# Mutational analysis of a minibinder against a DUF4440 protein

The target is a DUF4440 domain-containing protein from Bacteroidota.

Target sequence: MKPTYLLTLLALAFCFSTTAQTCLTEASIKALDAQWEEKNLNPEPEFFKNILSDNFTWIHNHVSSVDNKESVVKRAERQVANDGSNTRSRIQSEVKVAITGKTAIVTGYTIVDRGPTPIKYHFMRTYVEVDGKCLLVGNHTMAIPEEE

Starting minibinder, 94 residues: SRERARFFEAVGDSSDRRGFEALVRFLRRRPVPSALASLVLRRVLAAIAGEPLPPVPPAVTKADVLRTYREFALYYDGSDFAQDAFRELYEELP

Here is the predicted structure of the unmutated complex.
């Protein structure tokens, strides 16, 4: 048989392998964001080392508190050393994903219970696909006043 | 207690420091009852130093603790020491 058929078959296989998006779908991003919440409840430093981009930025509320990858990883390490975090639960709601190119924006609410009473947060998280992996590059969280 | 001192030495990162500074700014600039403001700051400092927590004075009420916590949480949400102080006071008071 002619070797040209083998080269043609290999070229077709290569073309097929370049069209798959493995992490950048609404379902996979929602699952990854749910993992973000779970690991903030039950911290694992290796998770944060793997999911966070090197230039990761987390802005907490309006006061200039900004975390980077190093501070999130160190916080997780401290929490493991102290047998977990003080957080009792984290419940997401109204999670929405908007995908443009290689970027996913996730918005929603999280009710966090650390006592005295639960606090509801509005969030916006930014994920970017890099070499088949979706990395968390930005997080903005804002506490919402309780209705009276 | 001694674990908190080890945390500051081990991690080197300033997120707990930023949270403490945010708490100080909040307590100085908001209409927080002075007995409660003083108590929260002293308890956080004692916790960081691994020292016994100061007792709750009679002027501090559970209602003031809850209201002050909810205002602080809208201002800043990233300080485990402040969070623990408010939670412990809330649970300790009748």
């Amino acid at each position: 048989m002619k070797p040209t058929y083998l080269l043609t078959l290999l070229a077709l296989a290569f073309c097929f392998s370049t069209t798959a998006q493995t992490c950048l779908t609404e379902a996979s991003i929602k699952a990854l964001d749910a993992q973000w919440e779970e690991k903030n409840l039950n911290p694992e430093p290796e998770f944060f080392k793997n999911i966070l981009s090197d230039n990761f930025t987390w802005i907490h509320n309006h006061v200039s508190s900004v975390d980077n990858k190093e501070s999130v990883v160190k916080r997780a390490e401290r929490q493991v050393a102290n047998d977990g975090s003080n957080t009792r639960s984290r419940i997401q709601s109204e999670v929405k994903v908007a995908i443009t190119g290689k970027t996913a924006i996730v918005t929603g609410y999280t009710i966090v219970d650390r006592g005295p009473t639960p606090i509801k947060y509005h969030f916006m998280r930014t994920y970017v696909e890099v070499d088949g992996k979706c990395l968390l590059v930005g997080n903005h969280t804002m506490a919402i006043p309780e209705e009276e | 207690s001694r674990e908190r001192a080890r945390f500051f030495e081990a991690v080197g990162d300033s997120s707990d420091r930023r949270g403490f500074e945010a708490l100080v700014r909040f307590l100085r600039r908001r209409p927080v009852p002075s007995a409660l403001a003083s108590l929260v700051l002293r308890r956080v400092l004692a916790a960081i130093a691994g020292e016994p927590l100061p007792p709750v004075p009679p002027a501090v009420t559970k209602a003031d603790v809850l209201r002050t916590y909810r205002e602080f949480a809208l201002y800043y949400d990233g300080s485990d020491f402040a969070q623990d102080a408010f939670r412990e006071l809330y649970e300790e008071l009748p």

The site comprises target loops around Asn61, Pro116 and Pro145, the adjoining strands, and a helix bearing Arg78. The binder meets it mainly through helices 4 and 5, with further contacts from helix 2. All structures and binding outcomes described here are computed rather than measured. Each design is made from, and compared with, the best so far, called the template.

## Y90L

The predicted outcome for Y90L, relative to the starting template, is a large loss. Binder Tyr90, in helix 5, rests against target Pro116, whereas the leucine variant cannot be placed reliably. Aromatic rings stack well on proline, and leucine probably cannot reproduce that fit.

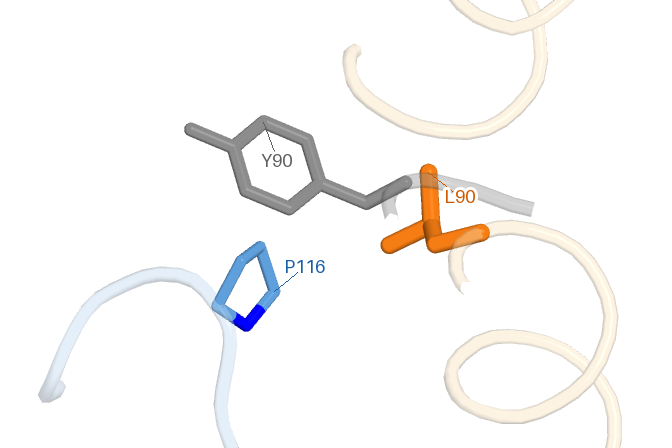
Y90L beside target Pro116, with the old side chain gray, the new one orange and the target blue. These views use one predicted model apiece and draw its polar contacts as dashes; the discussion ignores those that don't recur across predictions.

## Y75F

Y75F appears to improve predicted binding. Either ring at this helix 4 position contacts target Val63, suggesting that the hydroxyl is dispensable beside a nonpolar partner. Binder Tyr69 gains contact with target Thr117 as binder Arg70 loses its hydrogen bond there, and binder Asp77 gains one to target Tyr121. This design becomes the template.

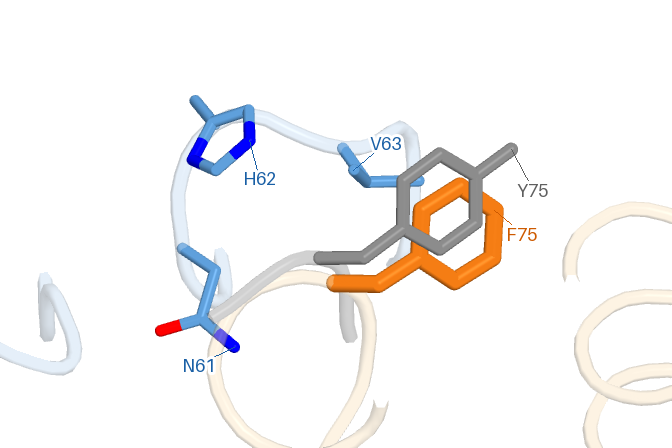
Y75F with target Asn61, His62 and Val63.

## D16E

D16E makes for a worse predicted binder. The longer acid in helix 2 keeps the salt bridge to target Arg78 and lies against that side chain. However, binder Phe75 leaves target Val63 and hydrogen bonds rearrange elsewhere, which may outweigh the added contact.

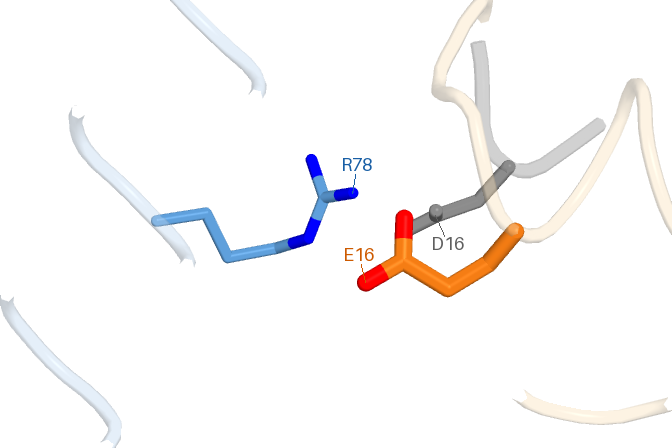
D16E with target Arg78.

## Y69H and R70E

The computed result of Y69H with R70E is a large loss. In the template's helix 4, Tyr69 covers target Gly115, Pro116, Thr117 and Ile119, while Arg70 pairs with target Glu146. The variant has no dependable binding mode. A smaller ring and charge repulsion are both plausible causes, and cannot be separated.

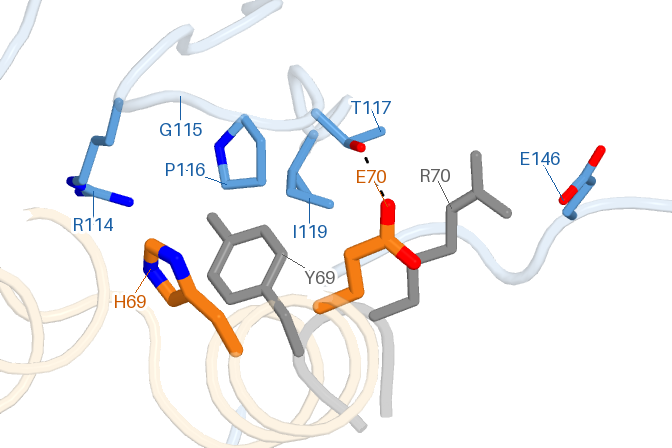
Y69H and R70E with target Arg114 to Thr117, Ile119 and Glu146.

## Q83F

Q83F is predicted to impair binding. Phenylalanine in helix 5 preserves contact with target Arg114 but cannot make glutamine's hydrogen bond to the backbone of target Gly115. That loss may contribute, although other contacts also shift, including binder Leu66 leaving target Thr117.

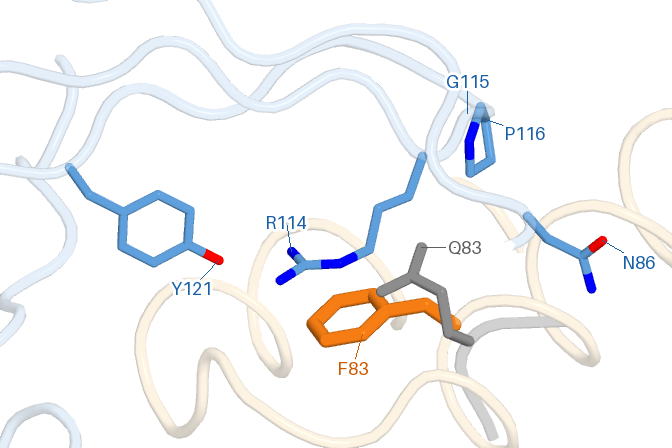
Q83F with target Asn86, Arg114, Gly115, Pro116 and Tyr121.

## L74N and Q83L

Together, L74N and Q83L make for a much worse predicted binder. Binder Leu74, in helix 4, normally sits against target Ala143, Ile144 and Pro145, a nonpolar patch ill suited to asparagine. Leucine at binder position 83 also removes a hydrogen-bonding group. Either could explain why no convincing complex emerges.

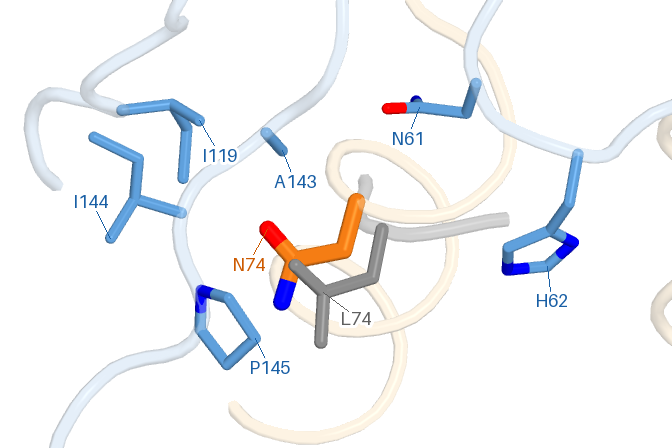
L74N with target Asn61, His62, Ile119 and Ala143 to Pro145.

## Y90W

Compared with the template, Y90W is a large predicted loss. Tyrosine's contact with target Pro116 gives way to an uncertain placement of the binder. Since leucine also fares badly, the position probably depends on tyrosine's shape or hydroxyl, beyond aromatic character alone.

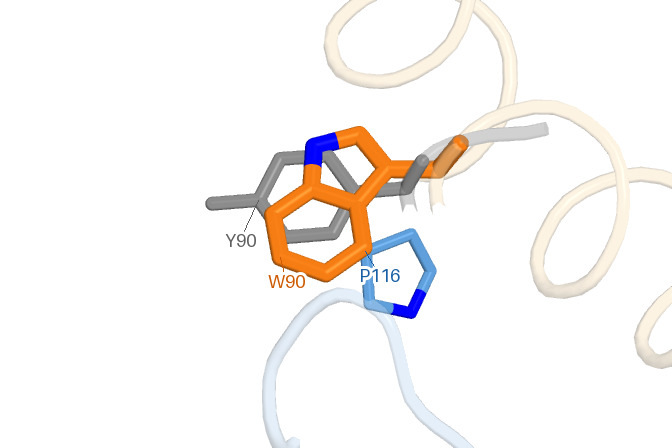
Y90W with target Pro116.

## A73L and Y90E

A73L with Y90E appears to impair modelled binding severely. Binder Ala73, in helix 4, touches target Ile119 and hydrogen-bonds through its backbone to target Asn61. Leucine may crowd this spot, while glutamate removes the ring facing target Pro116. The variant lacks a reliable pose, and neither effect is isolated.

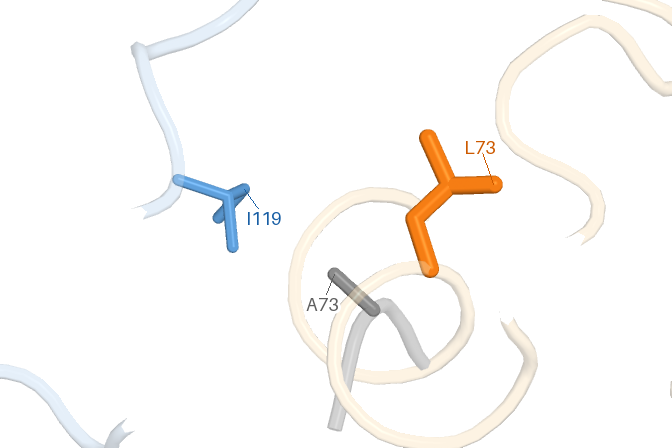
A73L, overlaid on the template's pose, with target Ile119.

## R25Q, Y69K and A73G

R25Q, Y69K and A73G yield a far poorer predicted binder. Binder Arg25, in helix 2, only grazes target Val63, whereas binder Tyr69 and Ala73 both meet target Ile119. Losing their ring and methyl group may be why the binder finds no clear position, though all three mutations could contribute.

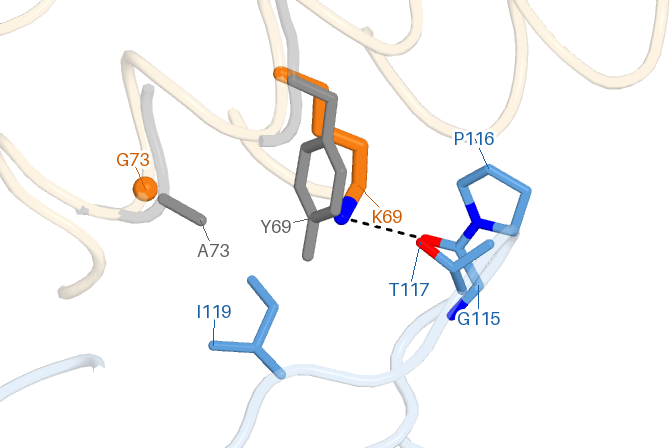
Y69K and A73G with target Gly115, Pro116, Thr117 and Ile119.

## D16W, A73G and F86A

The expected outcome for D16W, A73G and F86A is a large loss. They remove, respectively, the acid paired with target Arg78, the methyl against target Ile119 and a helix 5 ring against target Pro116. No trustworthy complex is available to show which matters most.

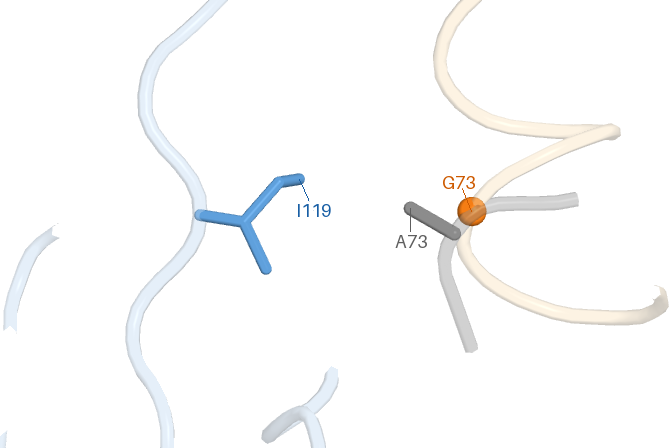
A73G, overlaid on the template's pose, with target Ile119.

## A73G

A73G alone is predicted to weaken binding greatly. Glycine retains the backbone hydrogen bond to target Asn61 but loses target Ile119. Binder Tyr69 also parts from target Thr117, and binder Phe86 from target Pro116. The methyl group probably helps seat the binder, and glycine may additionally loosen the helix.

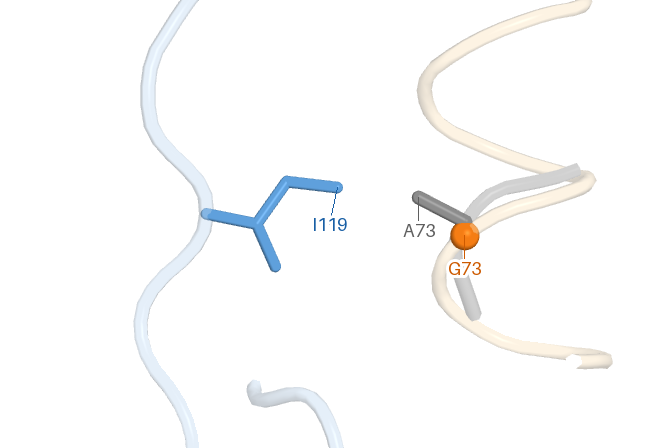
A73G with target Ile119.

## Y76S and L89I

Y76S and L89I make for a better predicted binder. In the loop after helix 4, binder Tyr76 lies against target Ser65, while serine only brushes target Asn61 and Ser64. Binder position 89, in helix 5, has no persistent target contact before or after. A new backbone hydrogen bond from binder Phe75 to target Ser64 suggests a closer fit, though neither mutation is tested alone. Both enter the template.

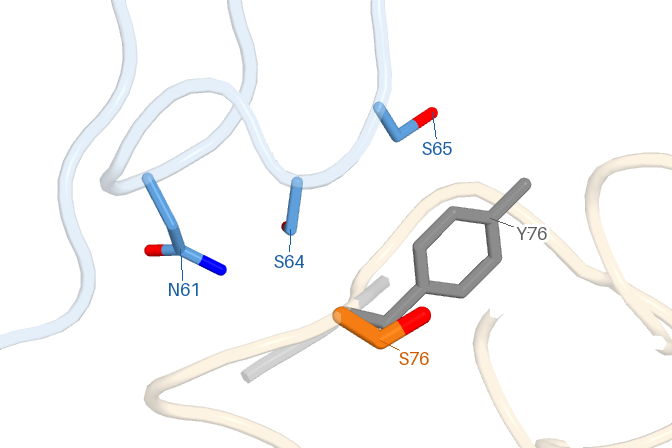
Y76S with target Asn61, Ser64 and Ser65.

## D16P, Y69M and E91R

Against the new template, D16P, Y69M and E91R give a large computed loss. They remove the acids paired with target Arg78 and Arg88, along with the tyrosine that covers the target's Pro116 loop and hydrogen-bonds to its Gly115 backbone. Proline may also distort helix 2, and binder Arg91 may repel target Arg88, but the bound arrangement is unresolved.

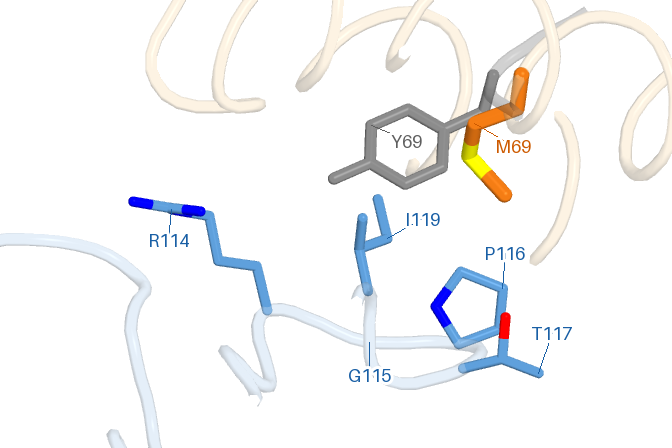
Y69M with target Arg114 to Thr117 and Ile119.

## D16E, V40L and S79G

D16E, V40L and S79G appear to improve predicted binding. Binder Glu16 keeps the salt bridge to target Arg78 and adds side-chain contact, while binder Asp13 and Asp80 gain bridges to the same arginine. Binder positions 40 (helix 3) and 79 (a loop) make no lasting target contact. Because D16E alone is unfavorable in the earlier template, the benefit probably depends on the accompanying or intervening mutations. All three are carried forward.

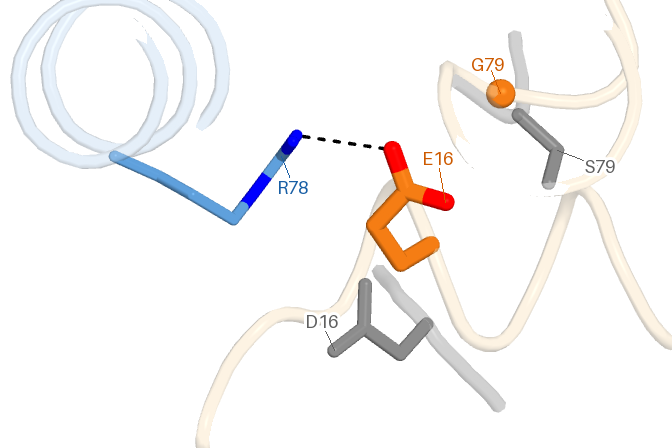
D16E and S79G with target Arg78.

## E16D and R25I

E16D with R25I makes for a weaker binder in the prediction. The shorter acid no longer holds target Arg78, and binder Asp13 loses its bridge too. Binder Ile25 lacks arginine's faint contact with target Val63. Glutamate's reach seems useful in this template, although R25I may share responsibility.

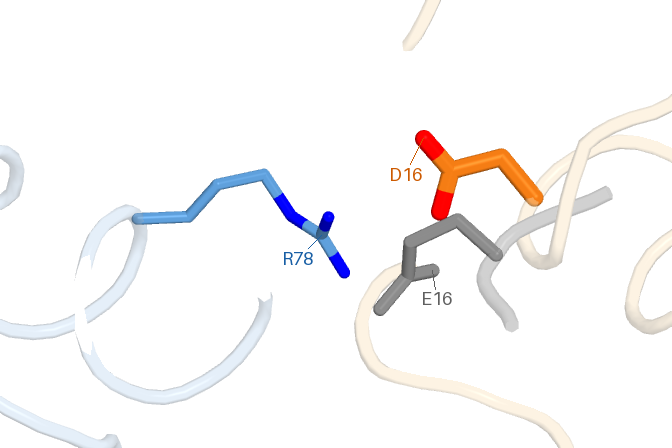
E16D with target Arg78.

## R18K

The predicted outcome for R18K is a wash, and the template stays. Binder Arg18, in helix 2, hydrogen-bonds to the backbone of target Val66 and pairs with target Asp67, whereas lysine merely skims that valine. The contacts do not explain this tolerance.

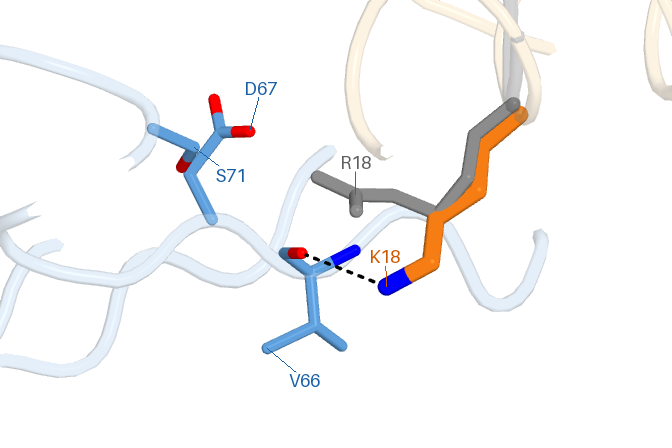
R18K with target Val66, Asp67 and Ser71.

## V65A and D77I

V65A with D77I is expected to impair binding sharply. Alanine in helix 4 gives up a marginal contact with target Pro116. Isoleucine in the following loop touches target His60 but forfeits aspartate's salt bridge to target Arg114, and binder Tyr69 loses its hydrogen bond to target Gly115. The missing charge is a likely but unisolated cause.

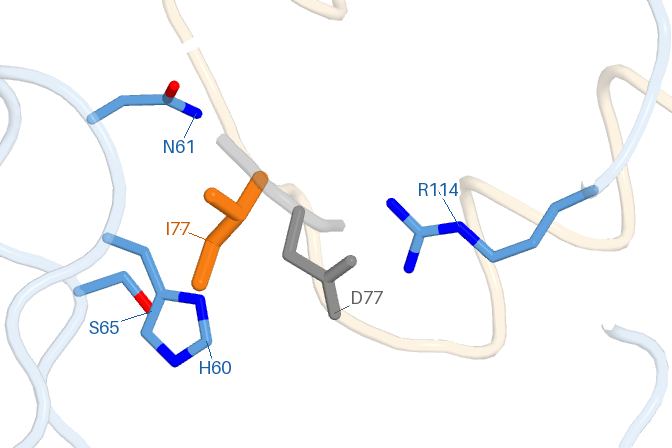
D77I with target His60, Asn61, Ser65 and Arg114.

## A73I, D80Y and R87E

A73I, D80Y and R87E make for a far worse predicted binder. In the template's helix 5, Asp80 engages target Arg78 and Gln79, and Arg87 hydrogen-bonds to the backbone of target Arg114. The variant has no credible pose, perhaps because it disrupts these polar contacts while forcing a branched side chain against target Ile119.

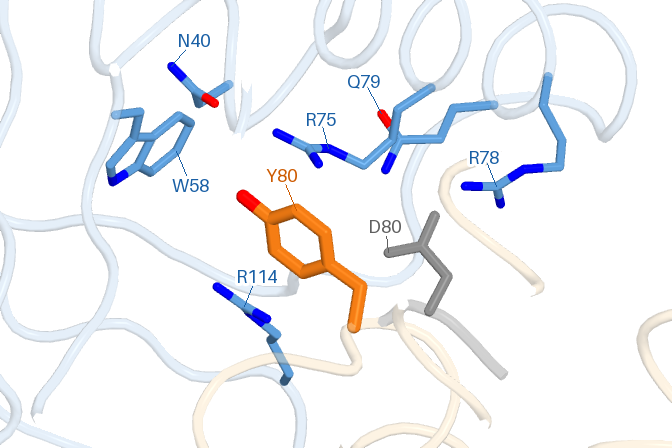
D80Y, overlaid on the template's pose, with target residues including Arg75, Arg78, Gln79 and Arg114.

## The final design and what the target favors

The best design carries D16E, V40L, Y75F, Y76S, S79G and L89I. It is predicted to bind far better than the start, with a confidently modelled interface.

Final sequence: SRERARFFEAVGDSSERRGFEALVRFLRRRPVPSALASLLLRRVLAAIAGEPLPPVPPAVTKADVLRTYREFALFSDGGDFAQDAFREIYEELP

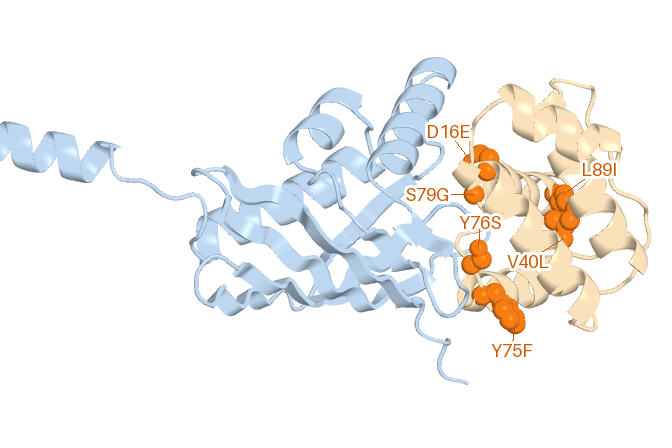
The final complex, with the target pale blue, the binder pale orange and the mutated side chains as orange spheres.

The predictions favor a close nonpolar fit around target Pro116 and Ile119, supplied by binder Leu66, Tyr69, Ala73, Phe86 and Tyr90. Single mutations support alanine at 73 and tyrosine at 90, as well as phenylalanine at 75 and glutamine at 83. Support for binder Tyr69 and Phe86, and for Leu74 beside target Ala143 and Pro145, rests on contacts and combined mutations.

Around this core, the predictions favor acids facing the target's arginines: binder Asp13, Glu16 and Asp80 at Arg78, binder Asp77 at Arg114, and binder Glu91 at Arg88. Binder Arg70 complements target Glu146. The preferred acid length at binder position 16 depends on context, while 18 tolerates lysine and 76 accommodates serine. The predictions argue against glycine at 73, leucine or tryptophan at 90 and phenylalanine at 83, and, less directly, against enlarging 73, making the core more polar or removing the surrounding acids.